Mutating a nanobody against a Polaribacter GxxExxY protein

The target, a GxxExxY protein from Polaribacter or possibly one domain of it: MEKNSESNYQFGEITNKIIQAFYQVYNEIGFGFEKEVYINSLDLAFKNLNLNSEKNREIEILFNNEKVGVYNANLIVEEKILVQVFCVENFFENLEQKVYNELKLSKYNIALILNFGIKPEFKRKQI

The starting binder, a nanobody of 113 residues: DVQLQASGGGSVQAGGSLRLSCVASQNLNRFYVLGWYRQVPGSQRERVALIVGKYIAYAGSVEGRFTISRDNAKNSIYLQMNNLKPEDSAVYYCRAQNDYEYWGQGTQVTVSS

In silico complex, binder last:
């Protein structure tokens, strides 16, 4: 079923604020720090934009309904959007596929990949 | 597909002003990031100004002299360039990004002393 335009607009507003926060943090802090610096800075920037977020939630990976492992969701925004943070010099395709697989194994439909590299890079993945 | 058409470049003497325009083939609200970049031959493209939601930022070298703006009704992004200097001479590119990155074709700005 297609989502109605109001539902899509709401996700669009949350996504816009996340990306706004990403550019603000990048411009103010720059690259070269540990990932946790950016996760914490994003969480604070989200708060200033009236977004609720949870840091470092563990998500179970299931195979045949059995737990086979976990992965860490760096931030979950508004209980709707998975945000994964990277600190690599150059963004590349295997990171996109990794996050897409994480999204497929979660209850969420949208993920944002935020890379604090030599330039700010982001990608949106959607199921 | 998304197309960006840049215009408004030209030659001007130092101290002068130019206004660059960039018309998008889609509504600007469909993009997360809007911006202007510039490139001098032999160098990498550098950020001049950007709009991301309510956040606006400028390169330090142009802050106070350049103003980025948008007109959603005209699907247009502008760069007002005041007090131009010879070092501002470059090809200026507009940029819009959603899931994909789109660039205008560029418009040349030449500032003579």
């Amino acid at each position: 079923m297609e989502k109605n335009s109001e539902s899509n607009y709401q996700f669009g507003e949350i996504t816009n604020k996340i990306i706004q926060a990403f550019y603000q943090v990048y411009n103010e802090i720059g690259f070269g720090f540990e990932k946790e610096v950016y996760i914490n800075s994003l969480d604070l920037a989200f708060k200033n934009l009236n977004l609720n977020s949870e840091k470092n939630r563990e998500i179970e990976i299931l195979f045949n309904n059995e737990k086979v492992g976990v992965y860490n969701a760096n931030l979950i925004v508004e209980e709707k959007i998975l945000v994964q943070v990277f600190c690599v010099e150059n963004f590349f395709e295997n990171l996109e596929q990794k996050v897409y697989n994480e999204l497929k194994l979660s209850k969420y439909n949208i993920a944002l990949i935020l890379n604090f590299g030599i330039k700010p890079e982001f990608k949106r993945k959607q199921i | 597909d998304v197309q960006l058409q840049a215009s408004g470049g030209g030659s001007v003497q130092a101290g002068g002003s130019l206004r660059l325009s960039c018309v998008a083939s889609q509504n600007l609200n469909r993009f997360y990031v809007l911006g202007w970049y510039r490139q001098v031959p032999g160098s990498q493209r550098e950020r001049v100004a950007l709009i991301v939601g309510k956040y606006i930022a400028y390169a330090g070298s142009v802050e106070g002299r350049f103003t980025i703006s948008r007109d959603n009704a005209k699907n247009s992004i502008y760069l007002q360039m005041n007090n131009l200097k010879p070092e501002d001479s470059a090809v200026y590119y507009c940029r819009a990004q959603n899931d994909y990155e789109y660039w205008g074709q560029g418009t040349q700005v030449t500032v003579s002393s």

The site has a helical part, formed by target Thr15, Asn16, Ile19, Gln20, Tyr23, Gln24 and Asn27, and a strand carrying target Phe122 and Arg124. The binder meets it with its three loops, CDR1, CDR2 and CDR3, and with framework residue Arg47. Numbering runs sequentially along each chain and follows no antibody scheme.

Every structure and binding outcome here is computed, and none is measured. Each candidate is made by mutating the reference, the best binder so far, and is compared with it. The starting binder is the first reference.

1. Does pairing Lys54Leu with Tyr55Phe in CDR2 sacrifice predicted binding strength? No, it improves. Binder position 54 hydrogen-bonds to target Gln20 through its backbone both before and after. Phe55 loses the tyrosine's hydrogen bond to target Asn27 but packs against that residue instead, while still lying on Gln20, Tyr23 and Gln24. The hydroxyl therefore seems dispensable, though neither mutation can be credited alone. This candidate becomes the reference, and both mutations carry forward.

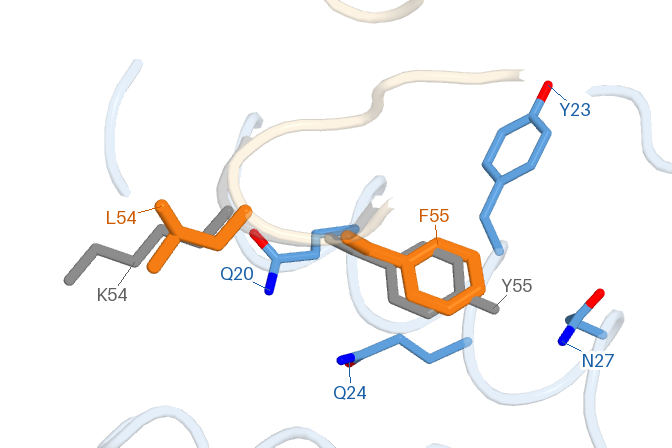
Tyr55Phe and Lys54Leu beside target Gln20, Tyr23, Gln24 and Asn27, with old side chains in gray, new ones in orange and target residues in blue. Dashes in these pictures mark polar contacts in a single prediction; the text follows the consensus of the predictions, so the two can differ.

2. Do Tyr32Phe in CDR1 and Phe55Leu in CDR2 together help or hurt? They are predicted to hurt. Binder Phe32 still packs on target Thr15, Asn16, Ile19 and Phe122, but it has no hydroxyl to hydrogen-bond with Arg124. The smaller Leu55 no longer reaches target Asn27, and the binder shifts on the site. Either loss could matter, and the reference stays as it is.

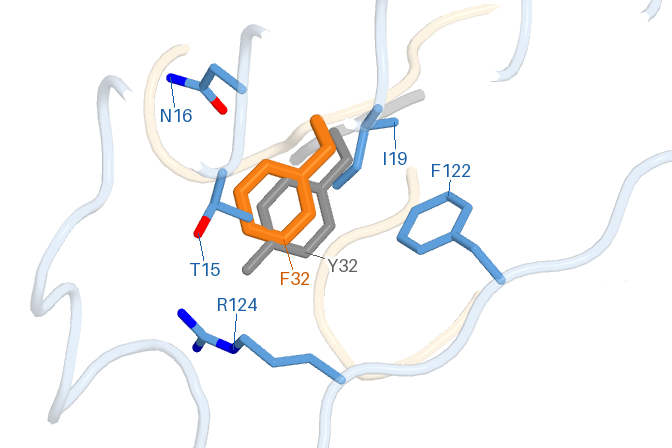
Tyr32Phe among target Thr15, Asn16, Ile19, Phe122 and Arg124.

3. Is the Tyr32Gly candidate predicted to be an improvement on the reference? No, it is a large step backward, with no reliable binding arrangement. In the reference, binder Tyr32 spans both parts of the site, touching the target helix at Thr15, Asn16 and Ile19 and the strand at Phe122 and Arg124. Glycine removes that whole bridge and probably loosens CDR1 as well.

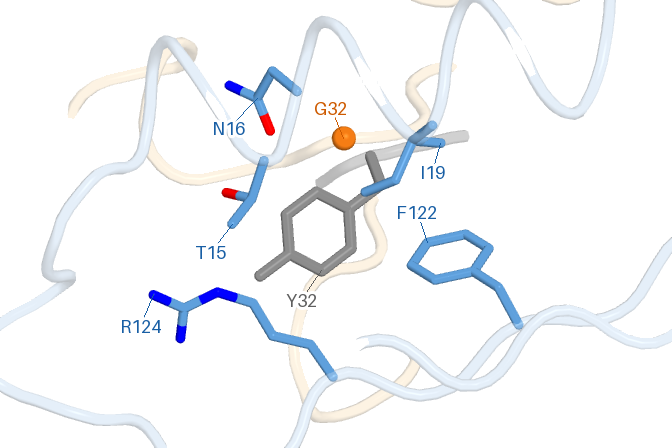
Tyr32Gly with target Thr15, Asn16, Ile19, Phe122 and Arg124.

4. Does Gly53Asp in CDR2 improve binding to the target? No, predicted binding is much worse. Binder Gly53 only grazes target Gln20, and aspartate finds no lasting partner. Nearby, the Leu54 backbone loses its hydrogen bond to target Gln20 and Phe55 leaves target Asn27. Binder Tyr32 trades target Asn16 for packing on Phe11 and Arg124, and binder Gln97 gains a hydrogen bond to the target Phe122 backbone. An unpaired negative charge may be what unsettles CDR2.

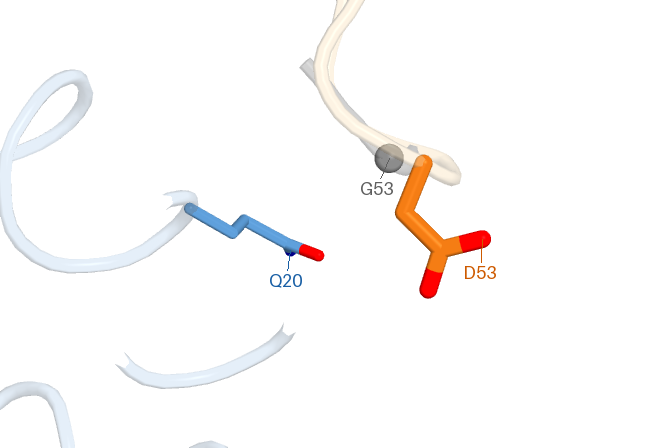
Gly53Asp next to target Gln20.

5. Does Val33Ala in CDR1 sacrifice binding strength? Yes, the predicted loss is large. Binder Val33 touches both target Tyr23 and Phe122, whereas alanine reaches only Tyr23. Its neighbor Tyr32 also loses its packing on target Thr15 and its hydrogen bond to Arg124. The branched valine appears to fill the space between two target rings and to help seat Tyr32.

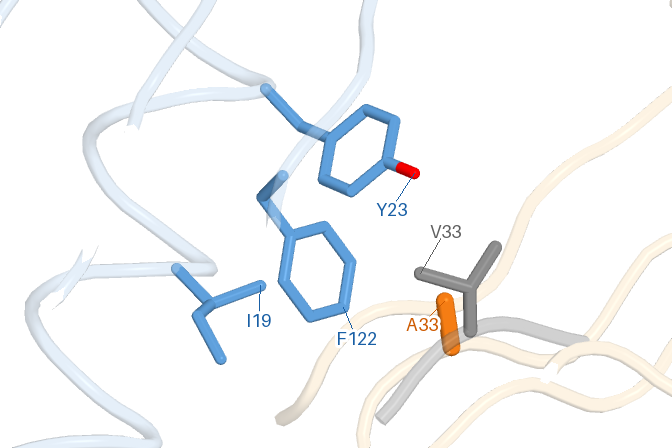
Val33Ala near target Ile19, Tyr23 and Phe122.

6. Does combining Tyr32Ser in CDR1 with Val52Ala in CDR2 help or hurt? It hurts badly in the prediction. Binder Ser32 hydrogen-bonds to target Asn16 and touches Ile19, but gives up Thr15, Phe122 and Arg124. Val52 packs on target Ile19, Gln20 and Tyr23, while alanine merely brushes the last two. Even with binder Gln97 newly bonded to the target Phe122 backbone, the polar gains apparently cannot repay the packing lost across the two positions.

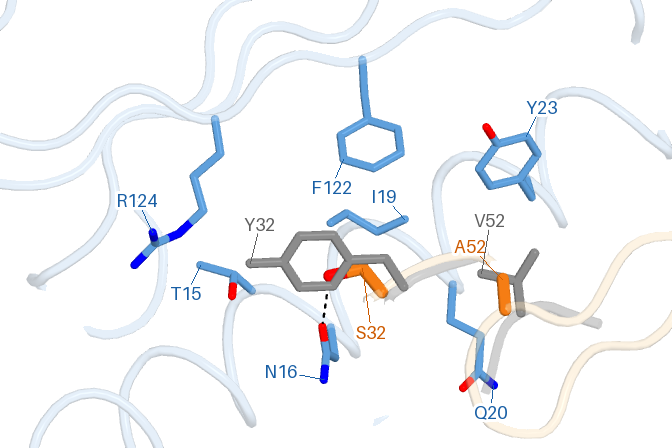
Tyr32Ser and Val52Ala facing target Thr15, Asn16, Ile19, Gln20, Tyr23, Phe122 and Arg124.

7. Would Arg95His with Asp99Val, both in CDR3, be expected to improve on the reference? No, the candidate falls far behind, and its placement on the target is uncertain. Binder Arg95 makes only glancing contact with target Tyr23, while Asp99 packs on target Arg124 and forms a salt bridge with it. Valine offers that arginine no polar partner, but the change at 95 could also disturb the loop, so the cause stays open.

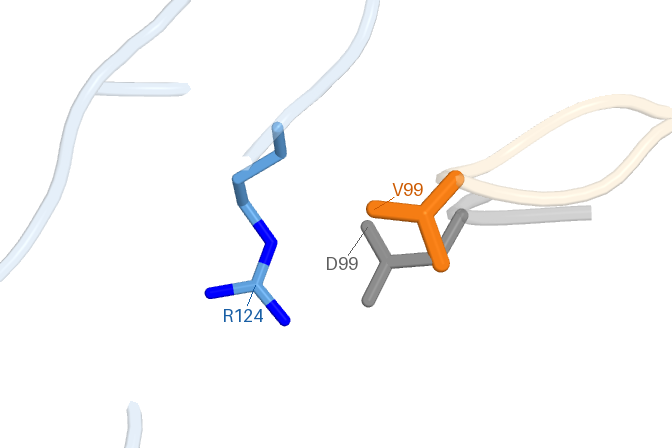
Asp99Val by target Arg124, with the candidate laid onto the reference's pose.

8. Does Leu54Gly in CDR2 improve binding? No, it is predicted to be roughly neutral. Binder position 54 holds target Gln20 by a backbone hydrogen bond, which glycine makes too. The side chain seems to add little, and the reference keeps Leu54.

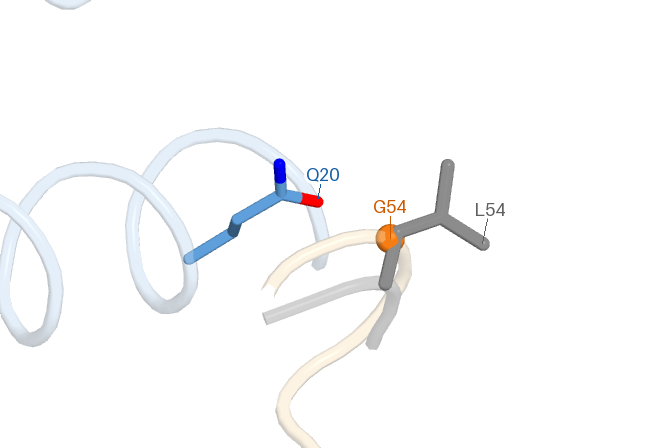
Leu54Gly beside target Gln20.

9. Do Tyr32Phe in CDR1 and Leu50Asn in CDR2 sacrifice binding strength? Yes, predicted strength drops steeply, and no dependable complex emerges. Phenylalanine cannot make binder Tyr32's hydrogen bond to target Arg124, and asparagine puts a polar amide where Leu50 packs on the target Tyr23 ring. Candidate 2 remains docked with Phe32, which casts suspicion on Leu50Asn without isolating it.

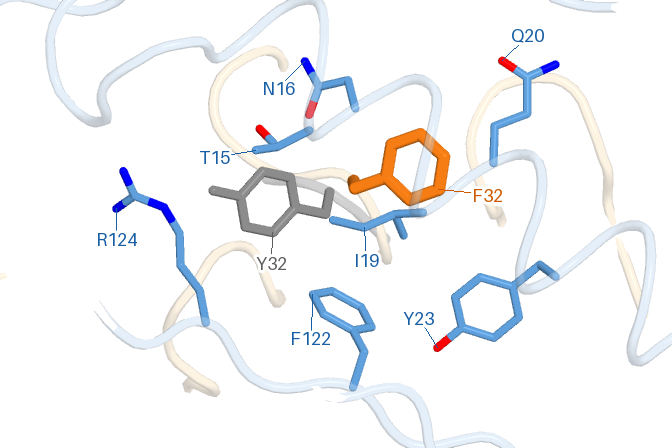
Tyr32Phe with target residues including Thr15, Asn16, Ile19, Phe122 and Arg124.

10. Does Asp99Asn in CDR3 help or hurt? Neither, according to the prediction. The salt bridge to target Arg124 disappears, but binder Asn99 packs on target Lys123 and Arg124. It also hydrogen-bonds to Lys123 through its own backbone and to the backbone of Arg124. These neutral contacts seem able to stand in for the charge pair. The reference keeps Asp99.

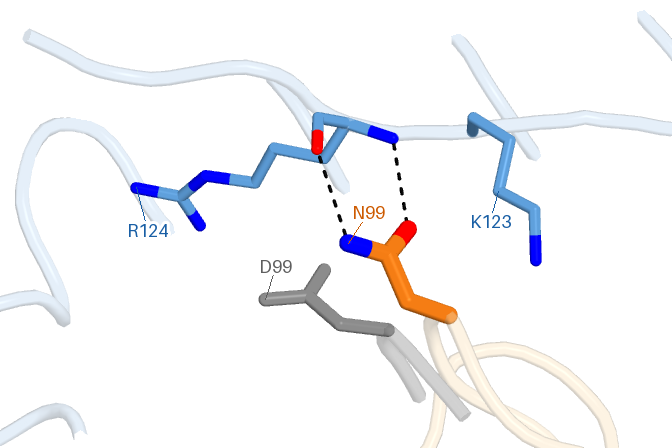
Asp99Asn alongside target Lys123 and Arg124.

11. Is the candidate with Phe55Thr and Ala57Tyr in CDR2 predicted to surpass the reference? No, it is far weaker and has no trustworthy position on the target. Threonine is probably too short to cover target Gln20, Tyr23, Gln24 and Asn27 as binder Phe55 does. Tyrosine adds bulk where Ala57 just reaches target Asn27. Lost packing, crowding or both could be responsible.

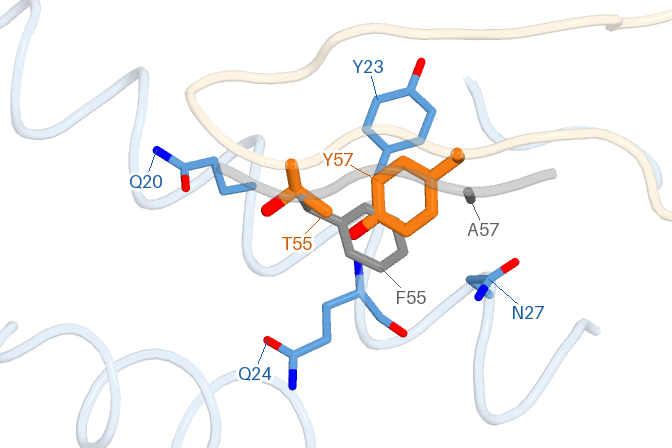
Phe55Thr and Ala57Tyr along target Gln20, Tyr23, Gln24 and Asn27.

12. Do Arg30Ala in CDR1 and Ala57Thr in CDR2 improve binding? No, they make predicted binding much worse, leaving the docking unresolved. In the reference, binder Arg30 forms a salt bridge with target Glu6, outside the main site, and alanine cannot replace it. Threonine adds a branched side chain near target Asn27. Position 57 also changes in candidate 11, but neither pair shows that it is to blame.

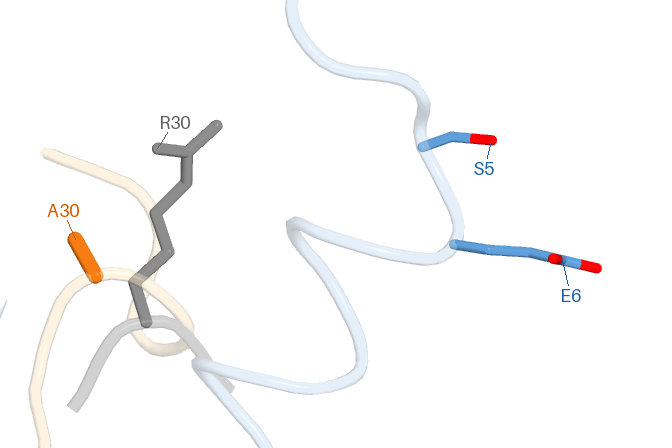
Arg30Ala near target Ser5 and Glu6.

13. Does Asn98Tyr in CDR3 sacrifice binding strength? No, predicted strength is preserved. Binder Asn98 hardly touches target Phe122, whereas tyrosine packs on target Tyr9 and Arg124 and hydrogen-bonds to the latter. Binder Tyr32 gains a hydrogen bond to target Thr15 and packing on Arg124, and binder Gln97 bonds to the target Phe122 backbone. However, binder Asp99 loses its salt bridge to Arg124. The gains and the loss may cancel, and the mutation is not carried forward.

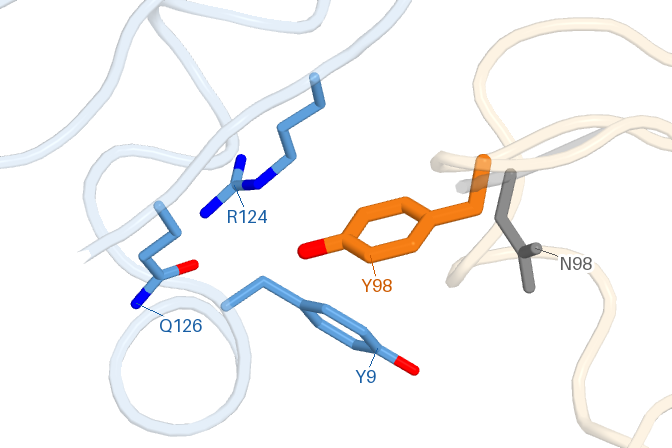
Asn98Tyr among target Tyr9, Arg124 and Gln126.

14. Does Phe55Arg in CDR2 help or hurt? It is predicted to hurt severely, and the binder finds no convincing fit. Binder Phe55 lays a rigid ring against target Tyr23 and the amide-bearing Gln20, Gln24 and Asn27. Arginine is large, but it is also flexible and charged, and those residues offer no opposite charge. Size alone appears insufficient.

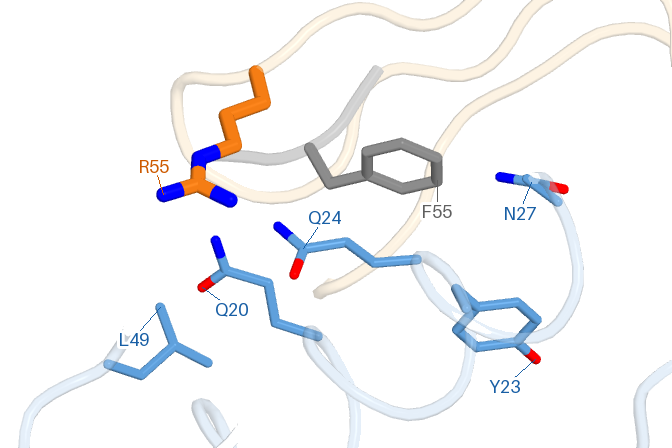
Phe55Arg with target Gln20, Tyr23, Gln24, Asn27 and Leu49.

15. Is Val52Asp in CDR2 a predicted advance on the reference? No, it is a major setback, with no well-defined complex. Binder Val52 nestles against target Ile19, Gln20 and Tyr23. Aspartate is similar in size, but it would have to shed water to sit on this largely nonpolar patch, which is the likely cost.

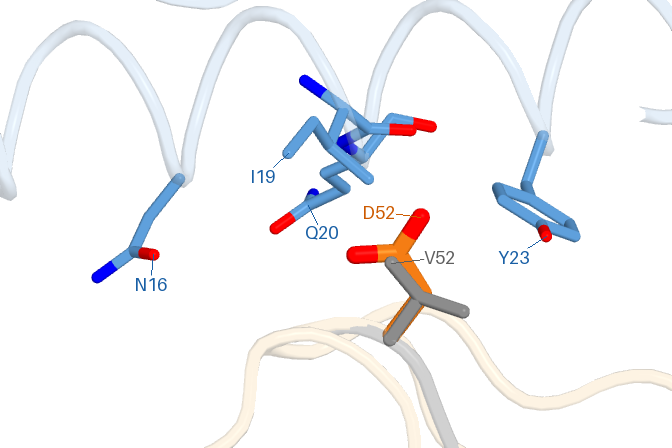
Val52Asp facing target Asn16, Ile19, Gln20 and Tyr23, with the candidate laid onto the reference's pose.

16. Does Phe55Lys improve binding to the target? No, computed binding is far worse, and the binder cannot be placed with confidence. Lysine has a hydrocarbon stem, but no flat face to match binder Phe55's packing from target Gln20 to Asn27. As with arginine, a mobile, positively charged side chain seems ill suited here.

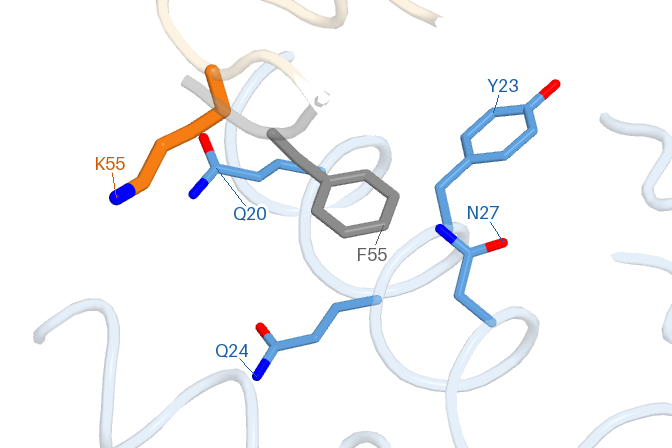
Phe55Lys against target Gln20, Tyr23, Gln24 and Asn27.

17. Does Phe55Asn sacrifice binding strength? Yes, heavily in the prediction, and again no reliable arrangement appears. Asparagine could in principle hydrogen-bond with target Gln20, Gln24 or Asn27, but it covers much less surface than the ring. Since it is neutral, charge cannot explain every loss at binder position 55, and missing aromatic packing is the more likely common cause.

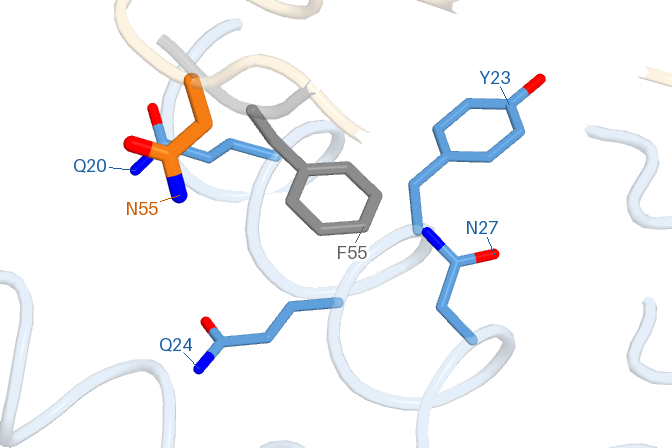
Phe55Asn beside target Gln20, Tyr23, Gln24 and Asn27.

18. Does Leu54Ile in CDR2 help or hurt? Neither, as modelled. The binder's backbone hydrogen bond to target Gln20 persists, just as it does with lysine, leucine and glycine. That fits a position that works through its main chain, and Leu54 stays.

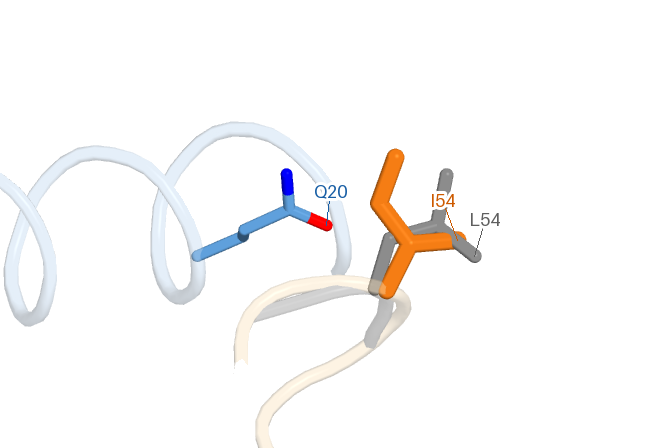
Leu54Ile next to target Gln20.

19. Is the Gly53Asn candidate, altered in CDR2, predicted to be an improvement on the reference? Yes, it is. Where binder Gly53 only skims target Gln20, asparagine packs on target Asn16 and Gln20 and hydrogen-bonds to Gln20. Aspartate has nearly the same shape yet fares much worse in candidate 4, so the advantage probably lies in a neutral amide that can both donate and accept hydrogen bonds. This candidate becomes the reference.

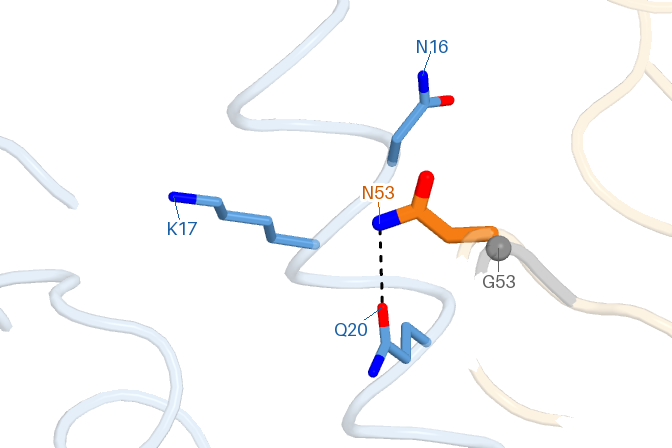
Gly53Asn among target Asn16, Lys17 and Gln20.

Candidate 19 is the best design overall. It carries Gly53Asn, Lys54Leu and Tyr55Phe, all in CDR2. Its interface is modelled with confidence, and it is predicted to bind far better than the starting binder.

Its sequence is: DVQLQASGGGSVQAGGSLRLSCVASQNLNRFYVLGWYRQVPGSQRERVALIVNLFIAYAGSVEGRFTISRDNAKNSIYLQMNNLKPEDSAVYYCRAQNDYEYWGQGTQVTVSS

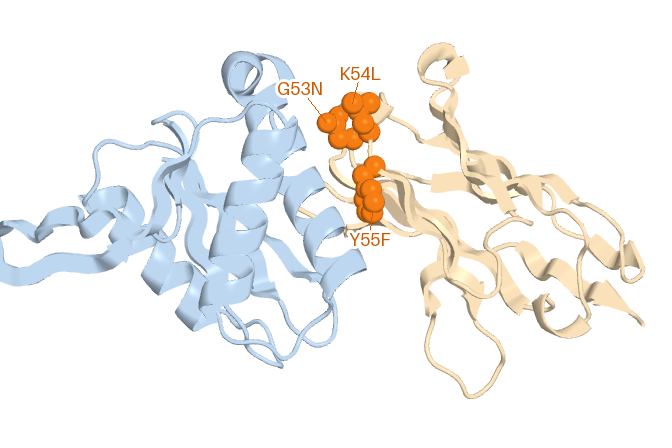
The whole final complex, with the target in pale blue, the binder in pale orange and the side chains that differ from the start as orange spheres.

Against this target, the predictions favor a binder that packs closely around Ile19, Tyr23 and Phe122. Binder Tyr32 joins the helix to the strand with a ring and a hydroxyl, and Val33 fills in between the target rings. Binder Val52 and Leu50 supply nonpolar contact with the helix, although Leu50 is mutated only in a pair. Position 55 does best with an aromatic ring lying along target Gln20, Tyr23, Gln24 and Asn27.

Around that core, the predictions favor polar groups with a partner in reach. A neutral amide at binder position 53 suits target Asn16 and Gln20, and position 54 accepts varied side chains while its backbone bonds to Gln20. Aspartate and asparagine at binder position 99 serve about equally beside target Arg124. Binder Arg47 hydrogen-bonds to target Asn27 and binder Gln97 packs on target Phe122, but neither is tested by mutation.

The changes to avoid, on these predictions, are shrinking binder position 32 or 33, putting a negative charge at 52 or 53, and replacing the ring at 55 with a charged or small polar side chain.